The target was three-finger toxin 3 from Colubroidea.

Target sequence: MKTLLLILGVVAFVYLEPGYTTNCFTCTTWTLSCREFEKCPPDKGTCFKRWNSTGIAIRRRYTRGCAAACPNPVGNEKVFCCVTDNCNK

Starting nanobody sequence: QVQLQESGGGLVQAGGSLRLSCVASGRTISDNRNVWFRQAPGKERKFVAAIRGGSTYYAESVKGRFTISRDNAKNTVHLQMNSLKPEDTAVYYCHSQDRKYNEDYWGKGTQVTVSS

In silico complex, binder last:
């Protein structure tokens, strides 16, 4: 009674499917490293990082997250967008 | 490196159907996460449907009415839209995310107008 081939087939299928969603960093930090990330909802396949580009602040505050599409910058903001896992560090 | 061109939009009465196509030139998009978005005037661009590999996802407002599909031989992604409603009126954009090269591409959009 050998069902091992069916089990291996199911496992291989599961490992091949996970590229469906994107992992993004989600921290809001000043200049510190970000280690928090989450699996984005399926409708949000873009990672972003945004900050204010005025050069006066001693520390820049970086806001990170998932988005459906790259957010438009507001005012003097800069926005970096990317589409691979954990790309918005 | 990839150019996307949407087609198949137009004017249709409520309850009707349209089939949108997004043809890619340059590299193949068969392994990409391929997405349809829509944007009504004065509103943010909203997710409609996505396909990657064998998996599809739909916005709740279109489930059961819209079907996303892919023709890898023609490097094309389709959106079959059935039971159209006036609130489906928008510019529809094709979007392709190449996770291998960390790149994404947008089409120029195609207008869909659903009259009551």
């Amino acid at each position: 009674m050998k069902t091992l081939l069916l089990i291996l087939g199911v496992v291989a299928f599961v490992y091949l499917e996970p590229g469906y969603t994107t992992n993004c960093f989600t921290c809001t930090t000043w200049t510190l490293s970000c280690r928090e990330f989450e699996k984005c909802p399926p409708d949000k396949g873009t990672c972003f990082k945004r900050w204010n580009s005025t050069g006066i602040a001693i520390r820049r505050r970086y806001t990170r997250g998932c988005a459906a599409a790259c957010p438009n910058p507001v005012g003097n903001e800069k926005v970096f967008c990317c589409v691979t896992d954990n790309c918005n560090k | 490196q990839v150019q996307l061109q949407e087609s198949g939009g137009g004017l249709v009465q409520a309850g009707g159907s349209l089939r949108l196509s997004c043809v890619a030139s340059g590299r193949t998009i068969s392994d990409n996460r391929n997405v349809w978005f829509r944007q009504a005037p004065g509103k943010e661009r909203k997710f409609v449907a996505a396909i990657r590999g064998g998996s599809t996802y739909y916005a709740e407002s279109v489930k059961g009415r819209f079907t996303i599909s892919r023709d890898n031989a023609k490097n094309t992604v389709h959106l079959q839209m059935n039971s159209l409603k006036p609130e489906d009126t928008a510019v529809y954009y094709c979007h392709s995310q190449d996770r291998k090269y960390n790149e994404d591409y947008w089409g120029k959009g195609t207008q869909v107008t659903v009259s009551s």

All structures and binding changes described here were computational predictions rather than experimental observations.

Trial 1 introduced S55I and D104M into the binder and ranked far higher than the starting design. In CDR2, I55 lay against target Y20, as the serine had. In CDR3, D104 had touched target V83, whereas M104 reached C81 as well. A flexible, nonpolar side chain probably suited this hydrophobic patch better than a carboxylate, although the replacements were not tested separately. Both were carried forward in the best design so far, the incumbent.

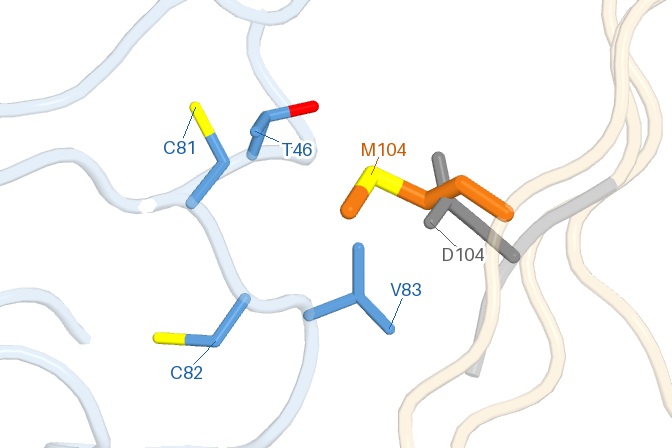
D104M beside target C81 and V83, with the old side chain gray, the new one orange and target residues blue. Here and below, any dashes link polar atoms that lie close in one sampled model; some don't hold up in repeat predictions, and the text doesn't count them.

Trial 2, R52Y with Y57L, ranked lower than the incumbent. Y52 kept the arginine's hydrogen bond to the backbone of target G19 and added contact with Y20, while L57 still met target P42 and D43. Binder R99 traded its hydrogen bond to target T22 for one to the G19 backbone. With so much preserved, the contacts offered no clear explanation.

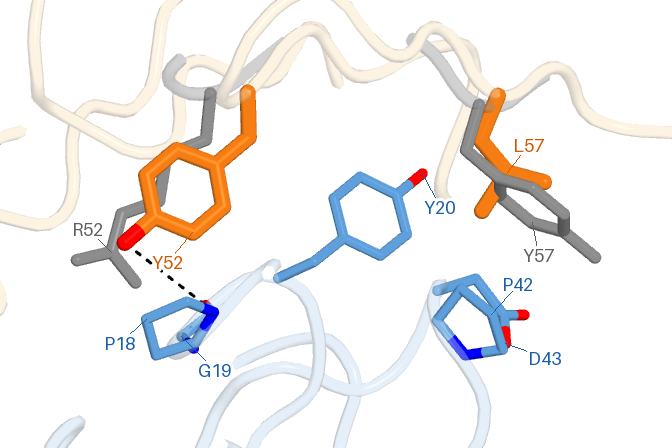
R52Y and Y57L near target G19, Y20, P42 and D43.

In trial 3, I55S and K100R left the ranking essentially unchanged, and neither was kept. Serine again touched target Y20, position 100 made no lasting contact with either side chain, and binder R99 lost its bond to target T22. Unless K100R masked a loss, the isoleucine had contributed little to the earlier gain.

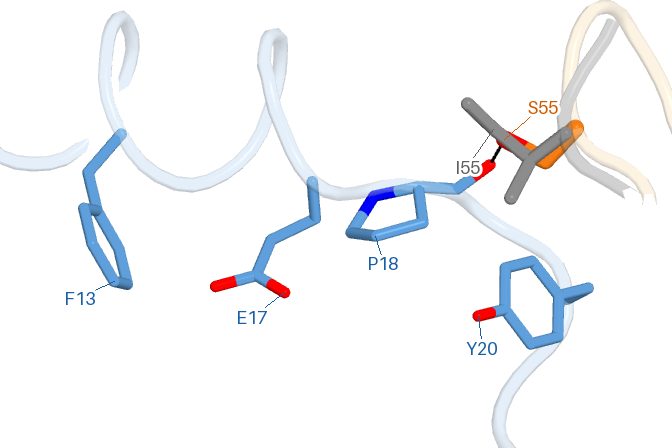
I55S alongside target E17, P18 and Y20.

Trial 4 combined I55Y, Y57T and R99E, giving a poorer predicted binder. Y55 added contact with target E17, but the smaller T57 no longer reached D43. R99 had formed a salt bridge with target D85 and hydrogen bonds to T22 and the V83 backbone; E99 merely rested against V83 and T84. A negative charge near D85 may have added to the cost.

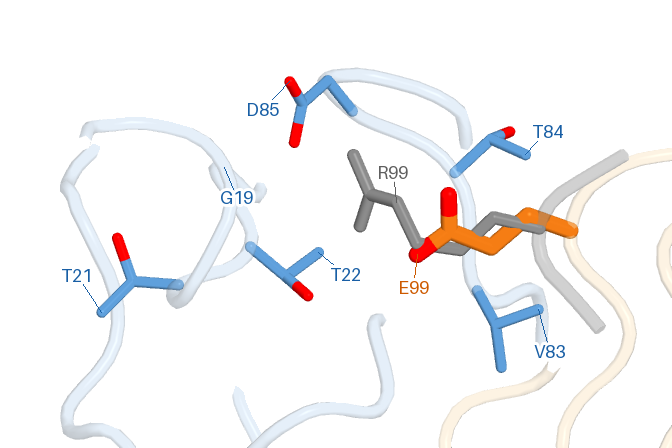
R99E among target T22, V83, T84 and D85.

With R33W, I55L and Y57H, trial 5 greatly underperformed in silico. The nanobody could not be placed reliably, so its new contacts were unknown. In the incumbent, R33 in CDR1 had donated a hydrogen bond to the backbone of target P42. A rigid tryptophan might not reproduce that bond, but the other replacements could also have been responsible.

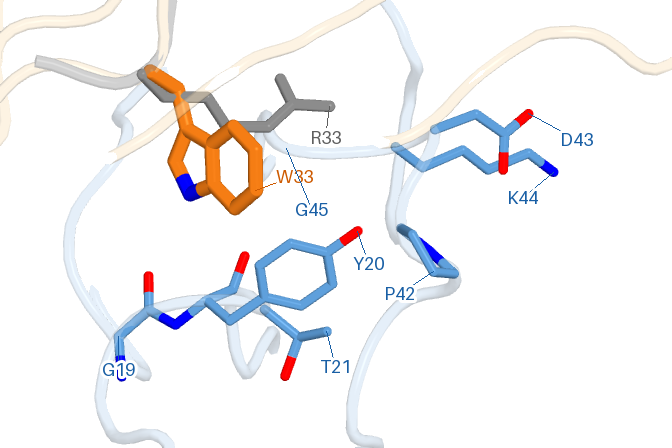
R33W overlaid on the incumbent's pose, near target P42, D43 and G45.

Trial 6 paired Y57M with R99H and ranked far lower. M57 retained target P42 but lost D43. H99 preserved the hydrogen bond to the backbone of target V83 while giving up T22, T84 and D85. The shorter, mostly neutral histidine and the missing ring at 57 plausibly weakened separate parts of the interface together.

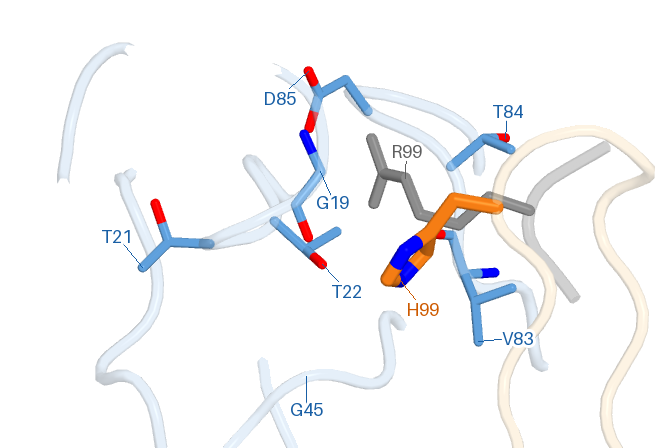
R99H with target T22, V83, T84 and D85.

Trial 7, R52F with Y57F, ranked about level with the incumbent, which stayed. F52 lay against target G19 and Y20 without the arginine's hydrogen bond, and F57 kept P42 and D43. That bond and the Y57 hydroxyl therefore seemed dispensable here. Binder R99 switched partners just as in trial 2, hinting that the earlier decline had another cause, perhaps the loss of the aromatic ring at 57.

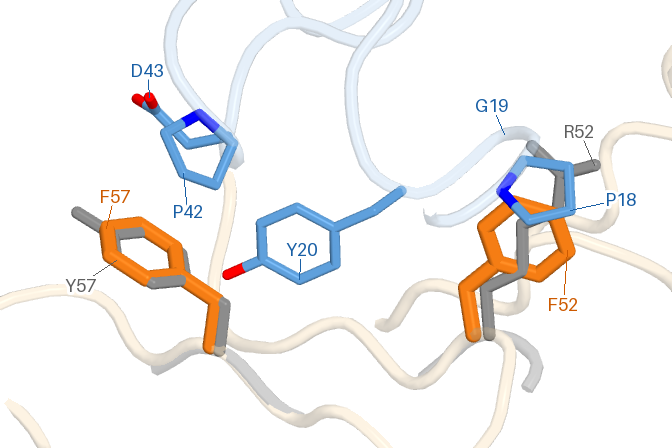
R52F and Y57F beside target G19, Y20, P42 and D43.

R33H and G53Q, in trial 8, were expected to reduce affinity sharply. H33 lost the hydrogen bond to the backbone of target P42 and only grazed that region, while Q53, like the glycine, found no stable partner. Binder Y57 also lost target D43, and binder R52 shifted its packing from G19 to Y20. Histidine probably lacked the reach of arginine.

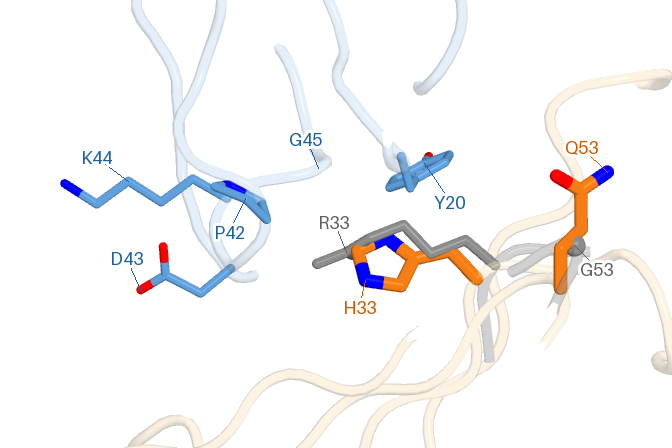
R33H and G53Q with target Y20, P42 and G45.

Trial 9 brought together R33E, Y57T and R99F and was a much poorer predicted binder, with no dependable binding geometry. The old side chains had engaged target P42, D43 and the region around D85. Glutamate could not donate the hydrogen bond that R33 had supplied, though its share of the decline was unknown.

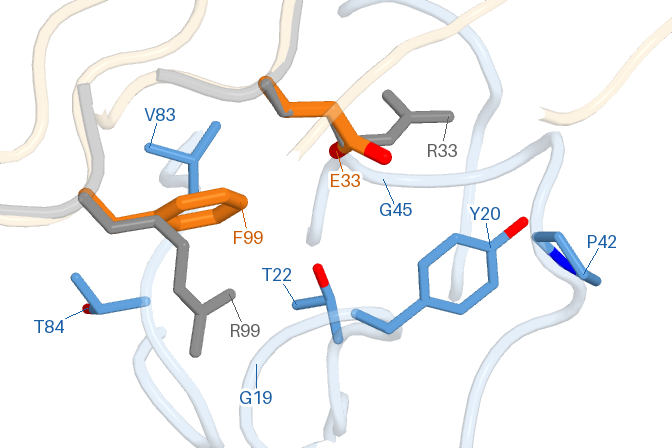
R33E and R99F superimposed on the incumbent's pose, near target T22, P42 and V83.

Trial 10 tested R33Y and G53R, and the design ranked far lower. Its position on the target was again uncertain. Binder G53 had held no persistent contact, so suspicion fell on the loss of R33 and its bond to target P42. Every variant lacking that arginine had fallen steeply, although always with other replacements present.

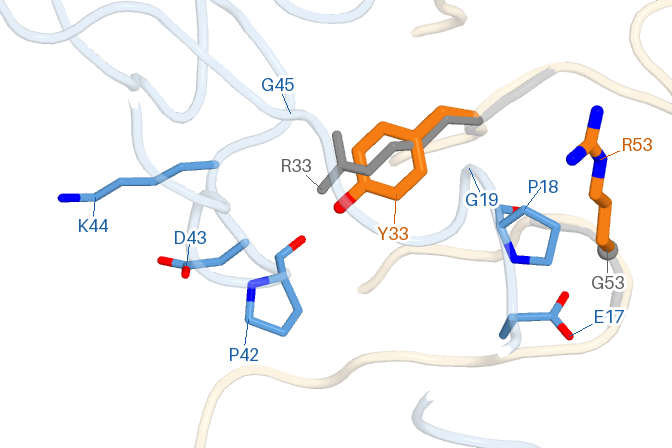
R33Y and G53R laid onto the incumbent's pose, near target E17, G19 and P42.

In trial 11, R52K, Y57L and M104K underperformed heavily in silico. No trustworthy complex emerged from which to read contacts. Binder M104 had covered target C81 and V83, where burying a charged lysine would probably be costly, and the ring that had met P42 and D43 was also gone.

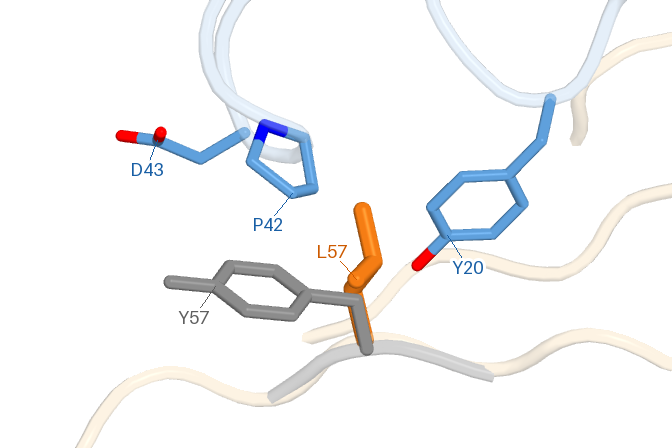
Y57L mapped onto the incumbent's pose, beside target Y20, P42 and D43.

Trial 12, R52Q with R99H, was expected to reduce affinity. Q52 touched target Y20 but lost the bond to G19. H99 contacted target Y20 and kept the V83 backbone bond, without the links to T22 and D85. Binder I55 and Y57 also drew away from target Y20 and D43, respectively, so the cost was probably spread across the interface.

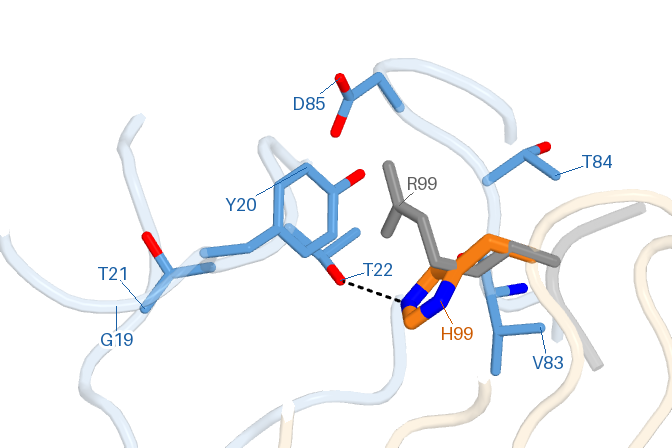
R99H near target Y20, T22, V83 and D85.

G53K and E103T made no appreciable difference to the ranking in trial 13 and were not retained. Binder position 53 remained without a regular partner, and T103 only brushed target V83, as the glutamate had. These peripheral sites appeared to tolerate changes in charge.

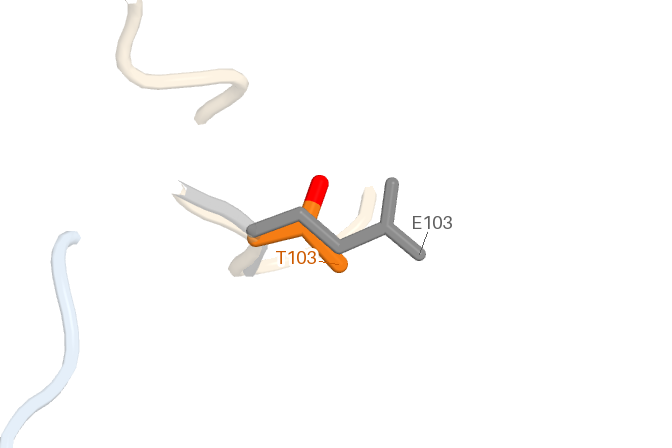
E103T, with no target residue close enough to be drawn.

Trial 14 made the replacements I55L, D98S and R99S and ranked lower. L55 added target E17, position 98 stayed at the fringe of V83, and binder R33 gained contacts with target D43 and G45. These additions apparently did not compensate for the small S99, which lost the arginine's polar bonds and scarcely reached target V83 and T84.

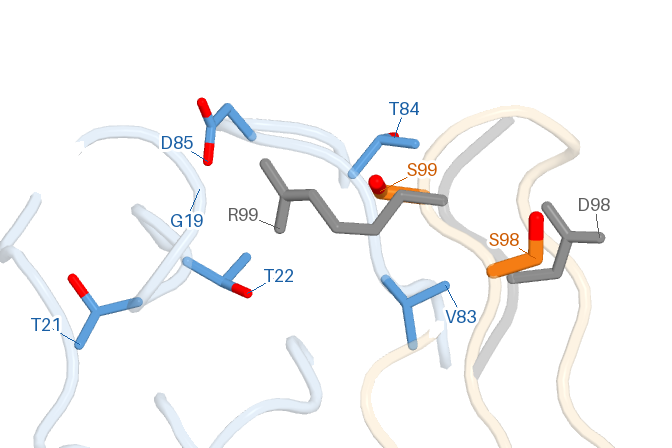
D98S and R99S with target T22, V83, T84 and D85.

Trial 15, I55S with M104A, produced a poorer predicted binder. S55 still met target Y20, but A104 lost C81 and hardly reached V83. Since I55S had been tolerated in trial 3, the likelier cause was the loss of methionine's hydrophobic coverage.

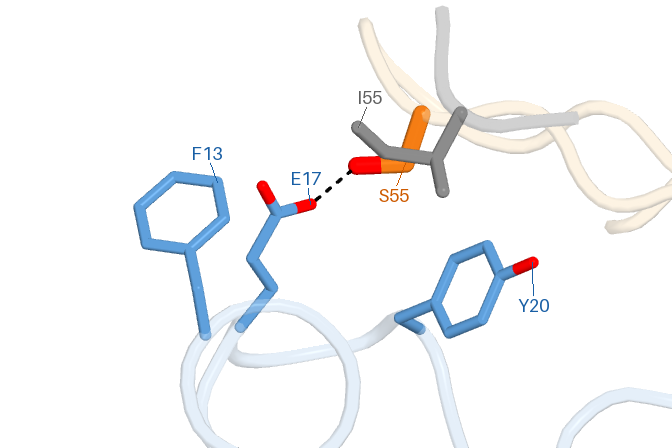
I55S beside target F13, E17 and Y20.

In trial 16, G53F and R99M outperformed the incumbent in silico. M99 gave up the salt bridge and hydrogen bonds and instead lay along target T21, T22 and V83. F53 had no consistent contact, while binder R52 moved its packing from target G19 to Y20. A long nonpolar chain apparently could stand in for arginine at 99, though the gain could not be assigned to either replacement alone. Both entered the new incumbent.

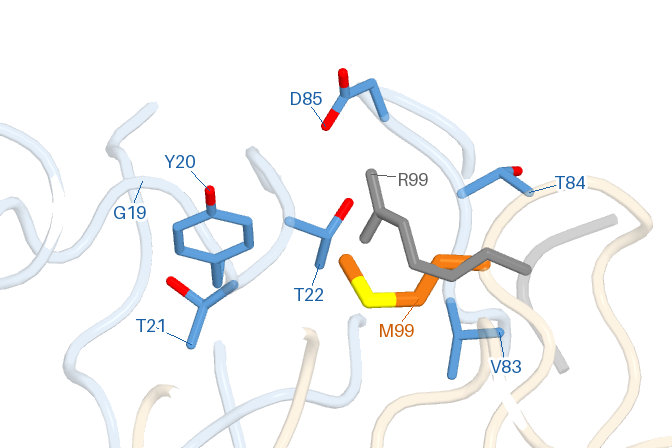
R99M among target T21, T22, V83 and D85.

Trial 17 added I55G, Y58E and Y101K and ranked higher than that incumbent. G55 exchanged side-chain contact with target Y20 for a backbone-to-backbone hydrogen bond with Y15, perhaps permitted by glycine's flexibility. Binder positions 58 and 101 had no sustained contact before or after. Elsewhere, binder R33 gained a bond to the backbone of target G19, Y57 reached target P18, and M99 reached target Y20. All three replacements were kept.

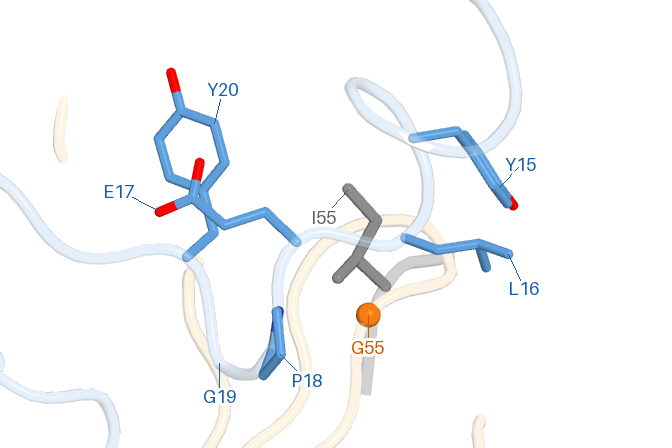
I55G near target Y15, P18 and Y20.

The best design overall carried G53F, I55G, Y58E, R99M, Y101K and D104M, with glycine ultimately replacing the original S55. It ranked far higher than the start, and its interface was predicted with confidence.

Final sequence: QVQLQESGGGLVQAGGSLRLSCVASGRTISDNRNVWFRQAPGKERKFVAAIRFGGTYEAESVKGRFTISRDNAKNTVHLQMNSLKPEDTAVYYCHSQDMKKNEMYWGKGTQVTVSS

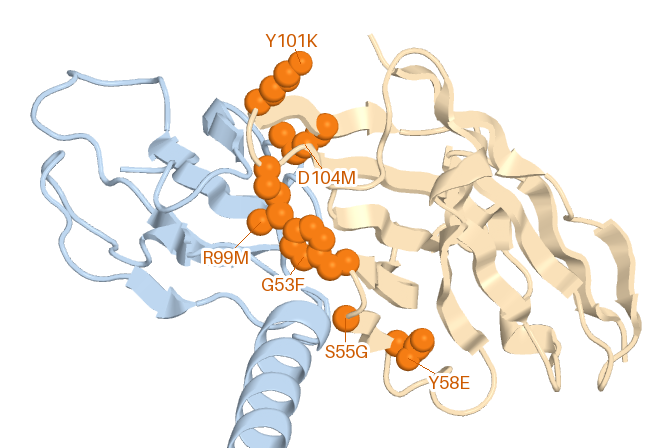
The whole final complex, with the target pale blue, the binder pale orange and side chains differing from the start shown as orange spheres.

Against this target, the predictions favored hydrophobic packing supported by hydrogen bonds to the target backbone. Because replacements always came in groups, each positional preference remained an inference. Binder position 33 appeared to need arginine, a long donor that finally bonded to the backbone of target G19, Y20 and P42. Position 104 favored a long nonpolar side chain over target C81 and V83, and position 57 a tyrosine or phenylalanine against P42 and D43. Position 99 did best with a long, flexible side chain, methionine or arginine, so positive charge was not essential there.

CDR2 allowed more variation. In the final model, binder R52 and F53 met target Y20, F53 also touched Y15, and G54 and G55 bonded to the Y15 backbone. Binder Q97 and N102 supplied further hydrogen bonds and framework F37, F47 and W106 added packing, but none of these was varied. The predictions argued against replacing R33, putting a charged or very small residue at 104, removing the six-membered ring at 57, or using glutamate, histidine or serine at 99.